# Fitting a minibinder to a YbaB/EbfC protein

Our target is a nucleoid-associated protein of the YbaB/EbfC family, from Bacteroidota. The site is largely helical, combining a stretch near the N-terminus with another near the C-terminus, and we approach it with a 70-residue minibinder built on two helices.

Target sequence: MGFFDQMKQLTDMKQKMDEVKKKLDVLEINAENDWVKVTVNGNRRIKNISILKADDTVVLEGKIQAATNEALDKAETLLQTEFASVTKGMFPNMPF

Starting binder: SPLSSLSPIEMFALMVEEQAARVLASFLAERREARDDDDDDDDEEEEEEELRFFIRLYLSIYLDALSFLA

The predicted pose of the binder on its target:
């Protein structure tokens, strides 16, 4: 393959990455327990923390931590899922 | 094994590195074939522009991949 053909493939990879970035920017990912609801986006930024029940401060802090970590874990999984889809679509014959 | 446990974004980054290597190899191969009795300055300027475009594109992808891997 010549230079322009190889550059086109690299450009296609950039375009796919940009599409994933745009999708992740607008995603809203929620995690909730009985006291707290946390919203993050696909770029793993916290967008909102809602306190549904407020009581013992030590318990509340634990509930915030738990919901936040769950939301961030979901965001990480979605990021990896998006890139798995992209790589499979570009190189369907990959052994992994 | 590190290769068998690569995350999808790590795999994508590896595929980008391999593709970048192919771009560079094809650039050098075509430059070697074009290196003949032609002393055209326009050819050298065009090749530099192509290489700069490649470097900018590769850096753009590389920096984005780093942000996802962080």
């Amino acid at each position: 393959m010549g230079f322009f053909d190889q550059m086109k493939q690299l450009t296609d990879m950039k375009q796919k990455m940009d599409e994933v970035k745009k999708k992740l920017d607008v995603l809203e990912i929620n995690a909730e327990n009985d006291w707290v609801k946390v919203t993050v986006n696909g770029n793993r930024r916290i967008k909102n923390i809602s306190i549904l029940k407020a009581d013992d401060t030590v318990v509340l802090e634990g509930k915030i931590q738990a919901a936040t970590n769950e939301a961030l874990d979901k965001a990480e999984t979605l990021l990896q899922t998006e890139f798995a889809s992209v790589t499979k679509g570009m190189f369907p014959n990959m052994p992994f | 094994s590190p290769l068998s446990s690569l995350s999808p974004i790590e795999m994508f980054a590896l595929m980008v590195e391999e593709q970048a290597a192919r771009v560079l190899a094809s650039f050098l191969a075509e430059r070697r074939e074009a290196r003949d009795d032609d002393d055209d300055d326009d050819d050298e300027e065009e090749e530099e522009e192509e290489l700069r475009f490649f470097i900018r594109l590769y850096l753009s992808i590389y920096l984005d991949a780093l942000s996802f891997l962080a």

Every structure and outcome here is computed, and none is measured.

At the start, the binder's first helix runs from target Phe83 past Met13 to Phe3. Its second lies along target Met7, Leu10, Lys14 and Met17, ending near Arg44. Each candidate edits the current lead, initially this starting binder, and is compared with it.

## F12P/A65V

F12P/A65V is predicted to destabilize the complex severely. Binder Phe12 normally sits among target Met13, Met17, Phe83, Val86, Thr87 and Met90, while Ala65 only grazes Met17. The candidate has no reliable pose. Proline removes the aromatic ring and strains a helix, making it the likelier cause, although the edits come together.

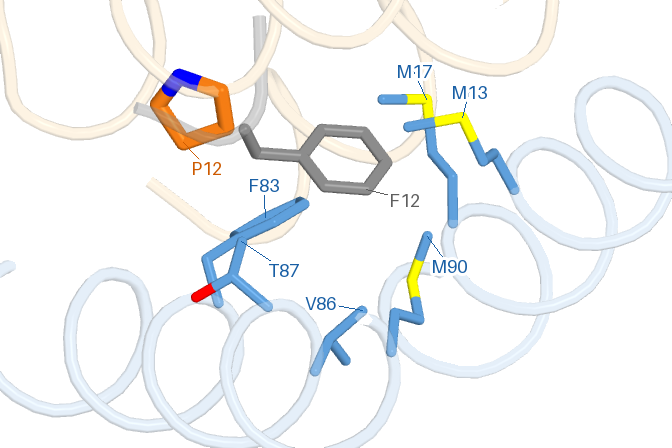
F12P laid onto the earlier pose, with the old side chain gray, the new one orange and target residues, including Met13, Met17 and Phe83, blue. Only one of the repeated predictions is pictured each time, with dashes for its possible hydrogen bonds; the text counts only contacts that most of the models share.

## L3F/V16A

With L3F/V16A, the prediction is a more stable complex. Binder position 3, in a loop, has no lasting target contact either way. In the first helix, Ala16 touches target Met13 as valine did, and Phe12 loses target Thr87. Alanine favors helices, which may help, but the contacts don't explain the gain. This becomes the current lead.

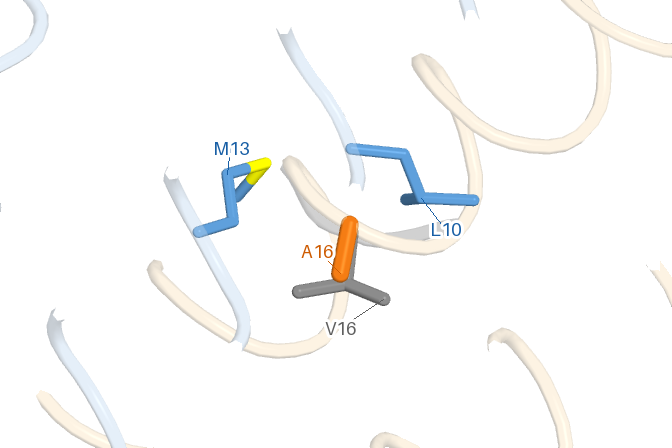
V16A beside target Leu10 and Met13.

## M11Q/E50R

M11Q/E50R leaves predicted stability essentially unchanged. Binder Met11 only brushes target Thr87 and Phe96, and glutamine gives that up. In the second helix, Arg50 rests against target Phe3 as glutamate did, despite the reversed charge. We keep the current lead.

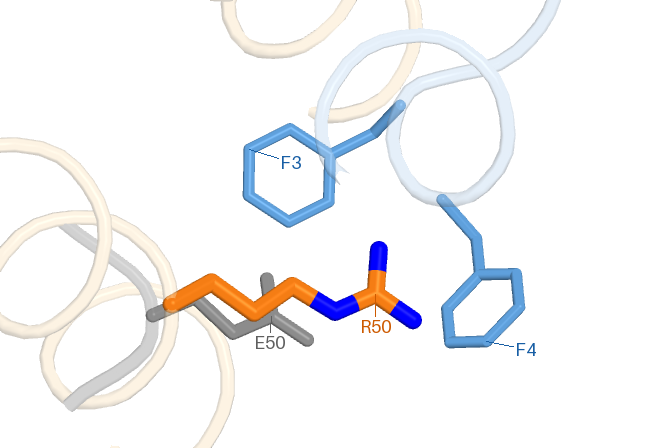
E50R near target Phe3 and Phe4.

## L57M/S60N

L57M/S60N brings a large predicted destabilization. Binder Met57 keeps target Leu10 and Lys14 but trades Thr11 for Met7. Asn60 touches target Lys14 without serine's hydrogen bond, and binder Ser67 and Ala70 lose their backbone bonds to target Arg44. Perhaps the second helix sits less well with these replacements.

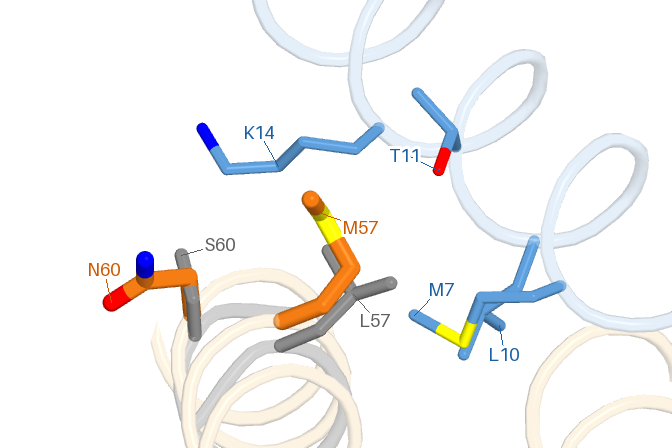
L57M/S60N with target Met7, Leu10, Thr11 and Lys14.

## L57Y/S60E

L57Y/S60E is predicted to destabilize the complex sharply. Binder Tyr57 keeps leucine's partners, and Glu60 replaces serine's hydrogen bond with a salt bridge to target Lys14. But binder Asp64 loses its own bridge to that lysine, and Ile61 loses target Met17. The new ion pair may merely displace an existing one.

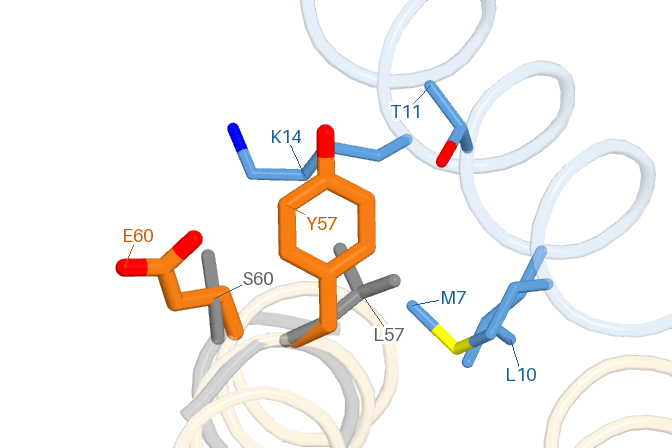
L57Y/S60E with target Met7, Leu10, Thr11 and Lys14.

## A20N/S60K

For A20N/S60K, predicted stability falls steeply, and no dependable pose emerges. Binder Ala20 lies at the edge of target Leu10, and Ser60 hydrogen-bonds to target Lys14. Lysine would put like charges together, while asparagine is a poor helix former. Either could contribute.

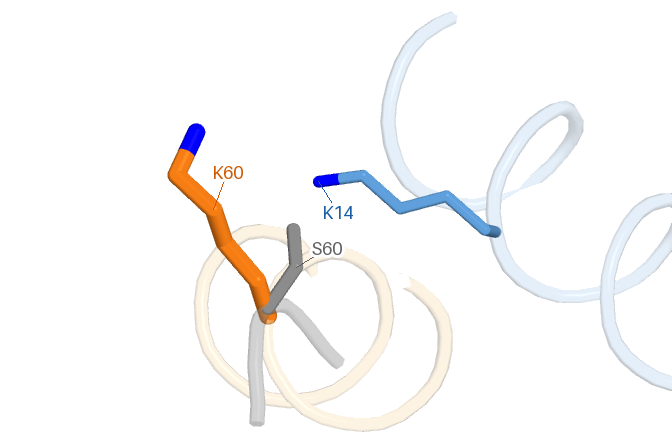
S60K laid onto the earlier pose beside target Lys14.

## F12V/R22Y

F12V/R22Y is predicted to destabilize the complex greatly, leaving the binder's placement uncertain. Binder Arg22 hardly reaches target Gln6, whereas Phe12 contacts target Met13, Met17, Phe83 and Val86. Valine is hydrophobic but much smaller. Taken with the proline candidate, this suggests that the pocket needs a large side chain.

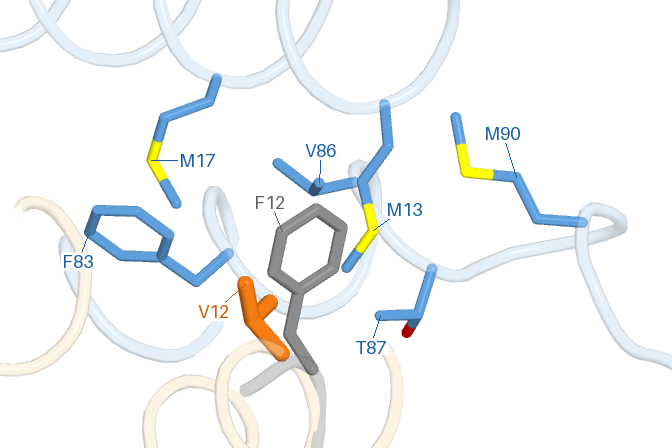
F12V among target Met13, Met17, Phe83, Val86, Thr87 and Met90.

## I9A/E50R

I9A/E50R is predicted to stabilize the complex. Binder Ala9 gives up isoleucine's packing against target Leu79 and Gln80, but keeps Phe83 and the backbone hydrogen bond to Gln80. Binder Ser7 now bonds to Gln80 too, perhaps because there is more room. Arg50 still meets target Phe3. Neither edit appears alone, so both are carried into the new lead without separate credit.

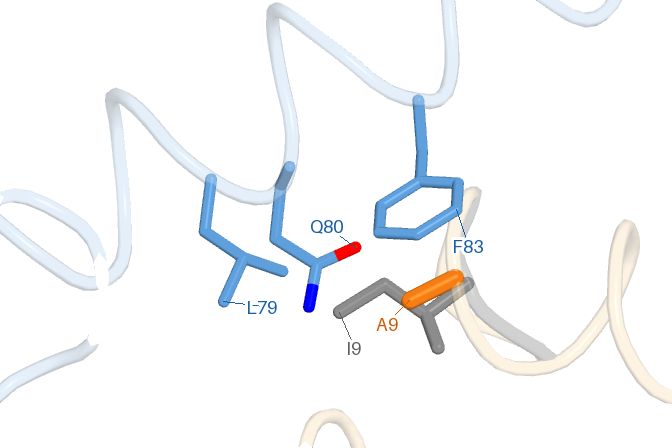
I9A beside target Leu79, Gln80 and Phe83.

## S60E/A65V

The computed effect of S60E/A65V is destabilizing. Binder Val65 engages target Met17 more fully than alanine, but Glu60 touches target Lys14 with neither a hydrogen bond nor a salt bridge. Binder Leu57 also loses target Met7. Every replacement of Ser60 has accompanied a loss, suggesting that a small hydroxyl suits this spot, though each had a companion edit.

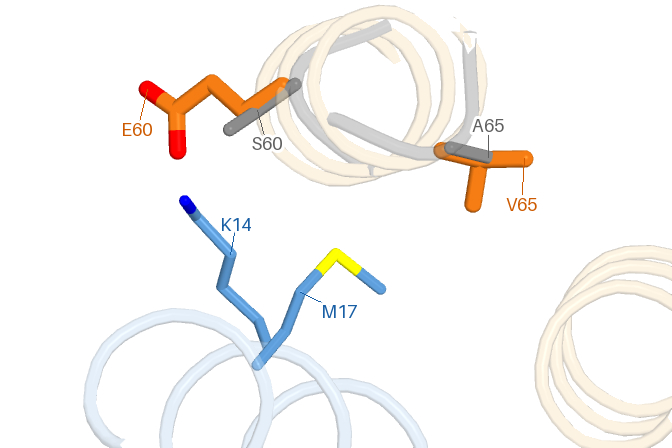
S60E/A65V beside target Lys14 and Met17.

## M11Q/F54A

M11Q/F54A is predicted to make the complex less stable. Binder Met11 now packs against target Phe96, which glutamine only skims. Binder Phe54 covers target Met7 and Leu10, while alanine reaches only Met7. Both edits remove hydrophobic contact, a plausible cost despite a new salt bridge from binder Asp64 to target Lys21.

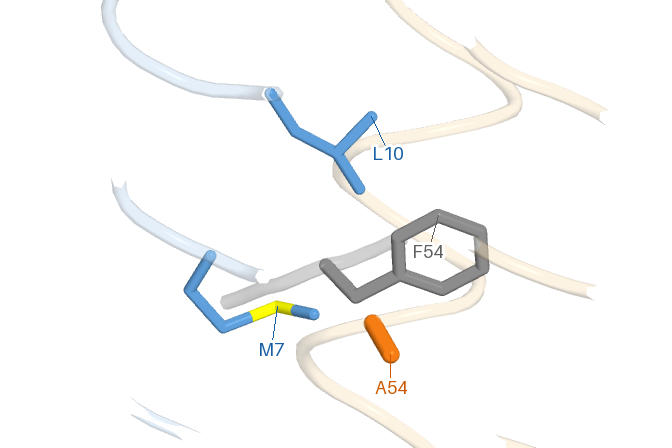
F54A beside target Met7 and Leu10.

## F54A/I61T

Pairing F54A with I61T is predicted to destabilize the complex heavily. Binder Ala54 leaves target Met7 and Leu10 for Phe3. Binder Ile61 spans target Leu10, Lys14 and Met17, but threonine retains only Leu10. Shrinking both side chains probably leaves the second helix underpacked.

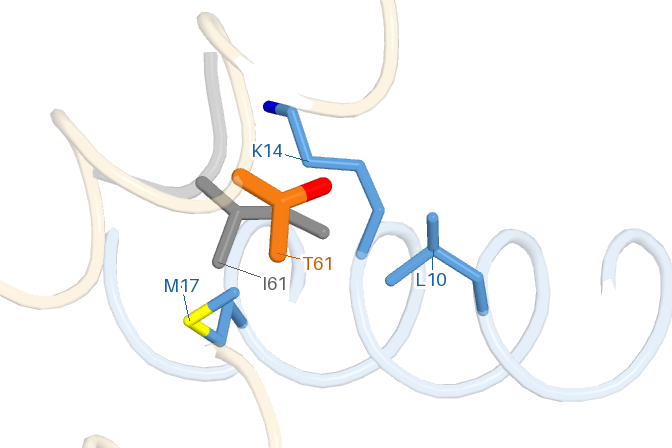
I61T with target Leu10, Lys14 and Met17.

## M15L/I61T

M15L/I61T causes a major drop in predicted stability. Binder Leu15 keeps methionine's contacts with target Phe91 and Met94 but loses Thr87. Thr61, smaller and more polar than isoleucine, leaves target Leu10 and scarcely meets Lys14 or Met17. Both helices give up packing, which may explain the drop.

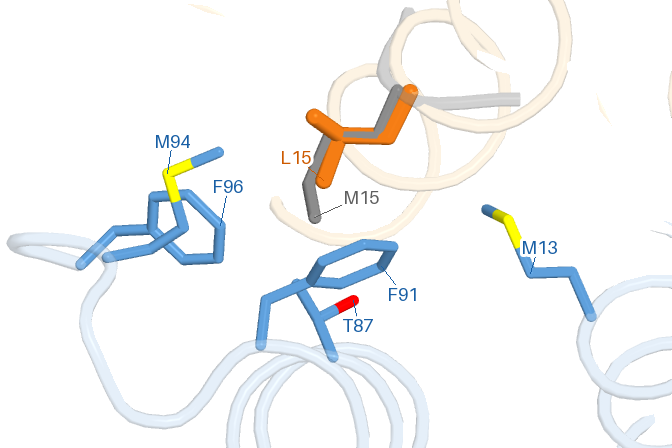
M15L among target Met13, Thr87, Phe91, Met94 and Phe96.

## M11Q/I61T

M11Q/I61T is predicted to destabilize the complex substantially. Binder Gln11 loses target Phe96, and Thr61 holds only target Leu10. I61T now accompanies large losses with three different partners, while M11Q has appeared in milder outcomes. We can reasonably infer that position 61 needs isoleucine's hydrophobic bulk.

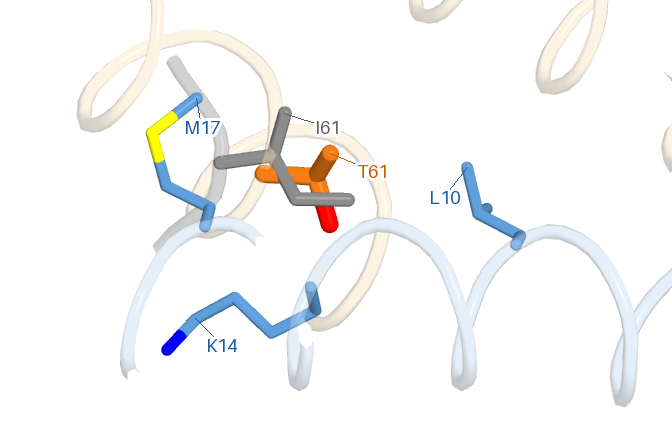
I61T beside target Leu10, Lys14 and Met17.

## Y58F/L69I

With Y58F/L69I, we see strong predicted destabilization. Binder Tyr58 has no persistent target contact, and phenylalanine just grazes target Leu10. Ile69 loses leucine's faint touch on target Arg44. These small changes hardly explain the result. The effect may be indirect, since binder Val23 loses target Leu10 and Ile61 loses target Met17.

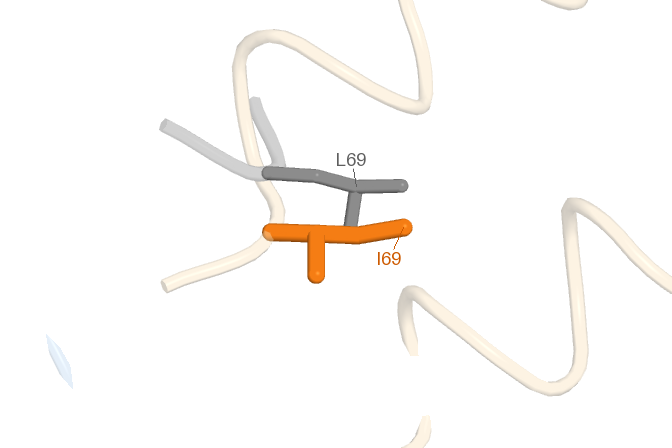
L69I, with no target residue close enough to be drawn.

## F53H/A70Q

F53H/A70Q is predicted to neither stabilize nor destabilize the complex appreciably. Binder His53 preserves a ring against target Met7. At the binder's end, Gln70 makes a backbone hydrogen bond to target Arg44, which alanine was only brushing. That bond brings no evident net gain, and the current lead stays.

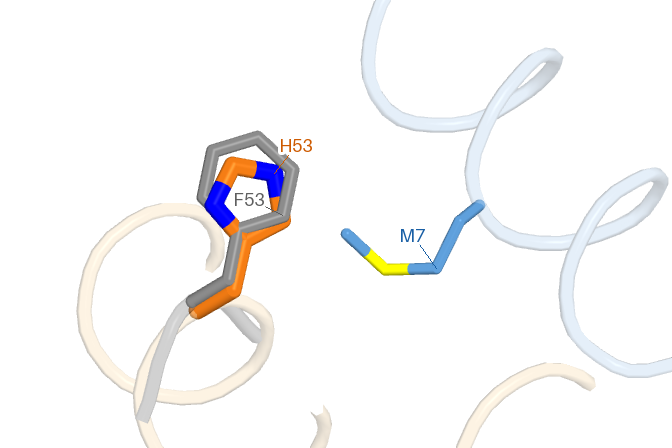
F53H beside target Met7.

## R22N/L57I

Predicted stability holds about level with R22N/L57I. Binder Asn22, like arginine, stays at the fringe of target Gln6. Ile57 keeps target Met7, Leu10 and Thr11 but drops Lys14, against which binder Ser60 now packs. A similarly sized hydrophobic residue seems acceptable here, though neither edit is kept.

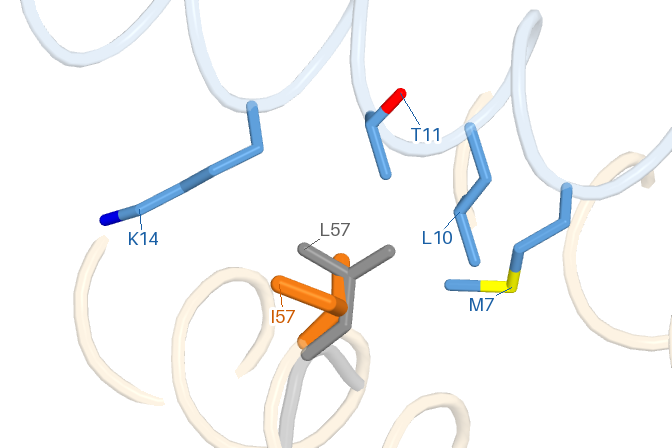
L57I with target Met7, Leu10, Thr11 and Lys14.

## A16F/E30G

A16F/E30G is predicted to destabilize the complex by a wide margin. Binder Phe16 adds target Leu10 to alanine's Met13 contact, but nearby binder Gln19 loses its hydrogen bonds to target Gln6. Gly30 gives up glutamate's packing and hydrogen bond to the backbone of target Phe3. Crowding at position 16 and a lost anchor at position 30 are both plausible causes.

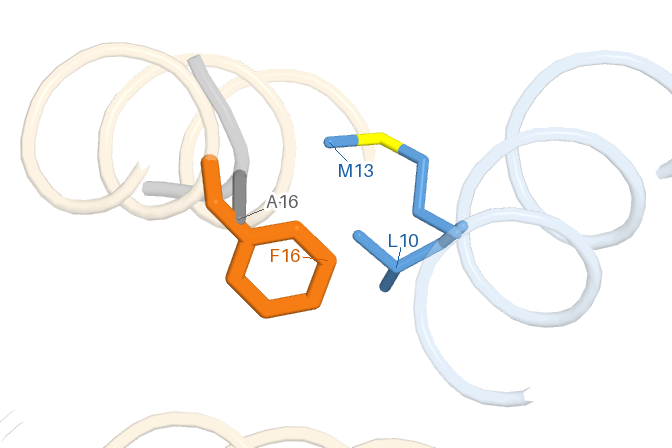
A16F beside target Leu10 and Met13.

## The design with L3F/I9A/V16A/E50R

The best design combines L3F/V16A with I9A/E50R. Its modelled interface is confident, and its complex is predicted to be far more stable than the starting one.

Final binder: SPFSSLSPAEMFALMAEEQAARVLASFLAERREARDDDDDDDDEEEEEERLRFFIRLYLSIYLDALSFLA

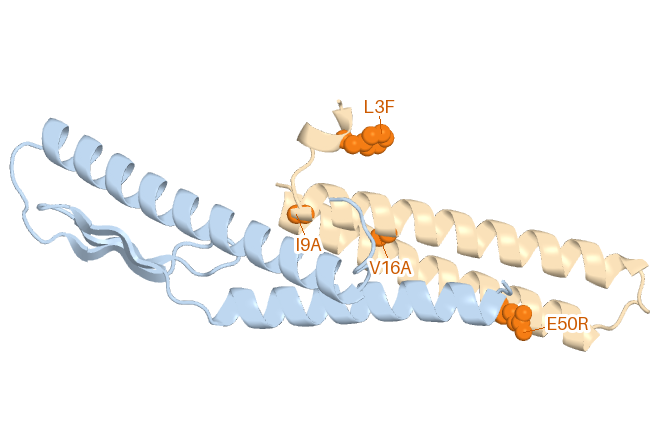
The whole final complex, with the target pale blue, the binder pale orange and side chains that differ from the start as orange spheres.

## What this target wants

The predictions favor a hydrophobic spine on each binder helix. On the first, large Phe12 fills the pocket around target Met13, Met17 and Phe83, while Met15 reaches target Thr87, Phe91 and Met94. On the second, Phe54, Leu57 and Ile61 cover the strip from target Met7 to Met17. Beside that packing, the favored design has small alanines at binder positions 9 and 16.

The predictions also favor keeping the polar partnerships: binder Ser7 and the Ala9 backbone with target Gln80, Gln19 with target Gln6, Glu30 with the target's Phe3 backbone, and Ser60 and Asp64 with target Lys14. Binder positions 22, 50, 53 and 70 appear more permissive.

With the caution that all edits came in pairs, the predictions argue against shrinking binder Phe12, Phe54 or Ile61, enlarging Ser60, or combining bulk at position 16 with glycine at 30. Even the conservative-looking Y58F/L69I is disfavored, so residues with little target contact cannot be assumed free to change.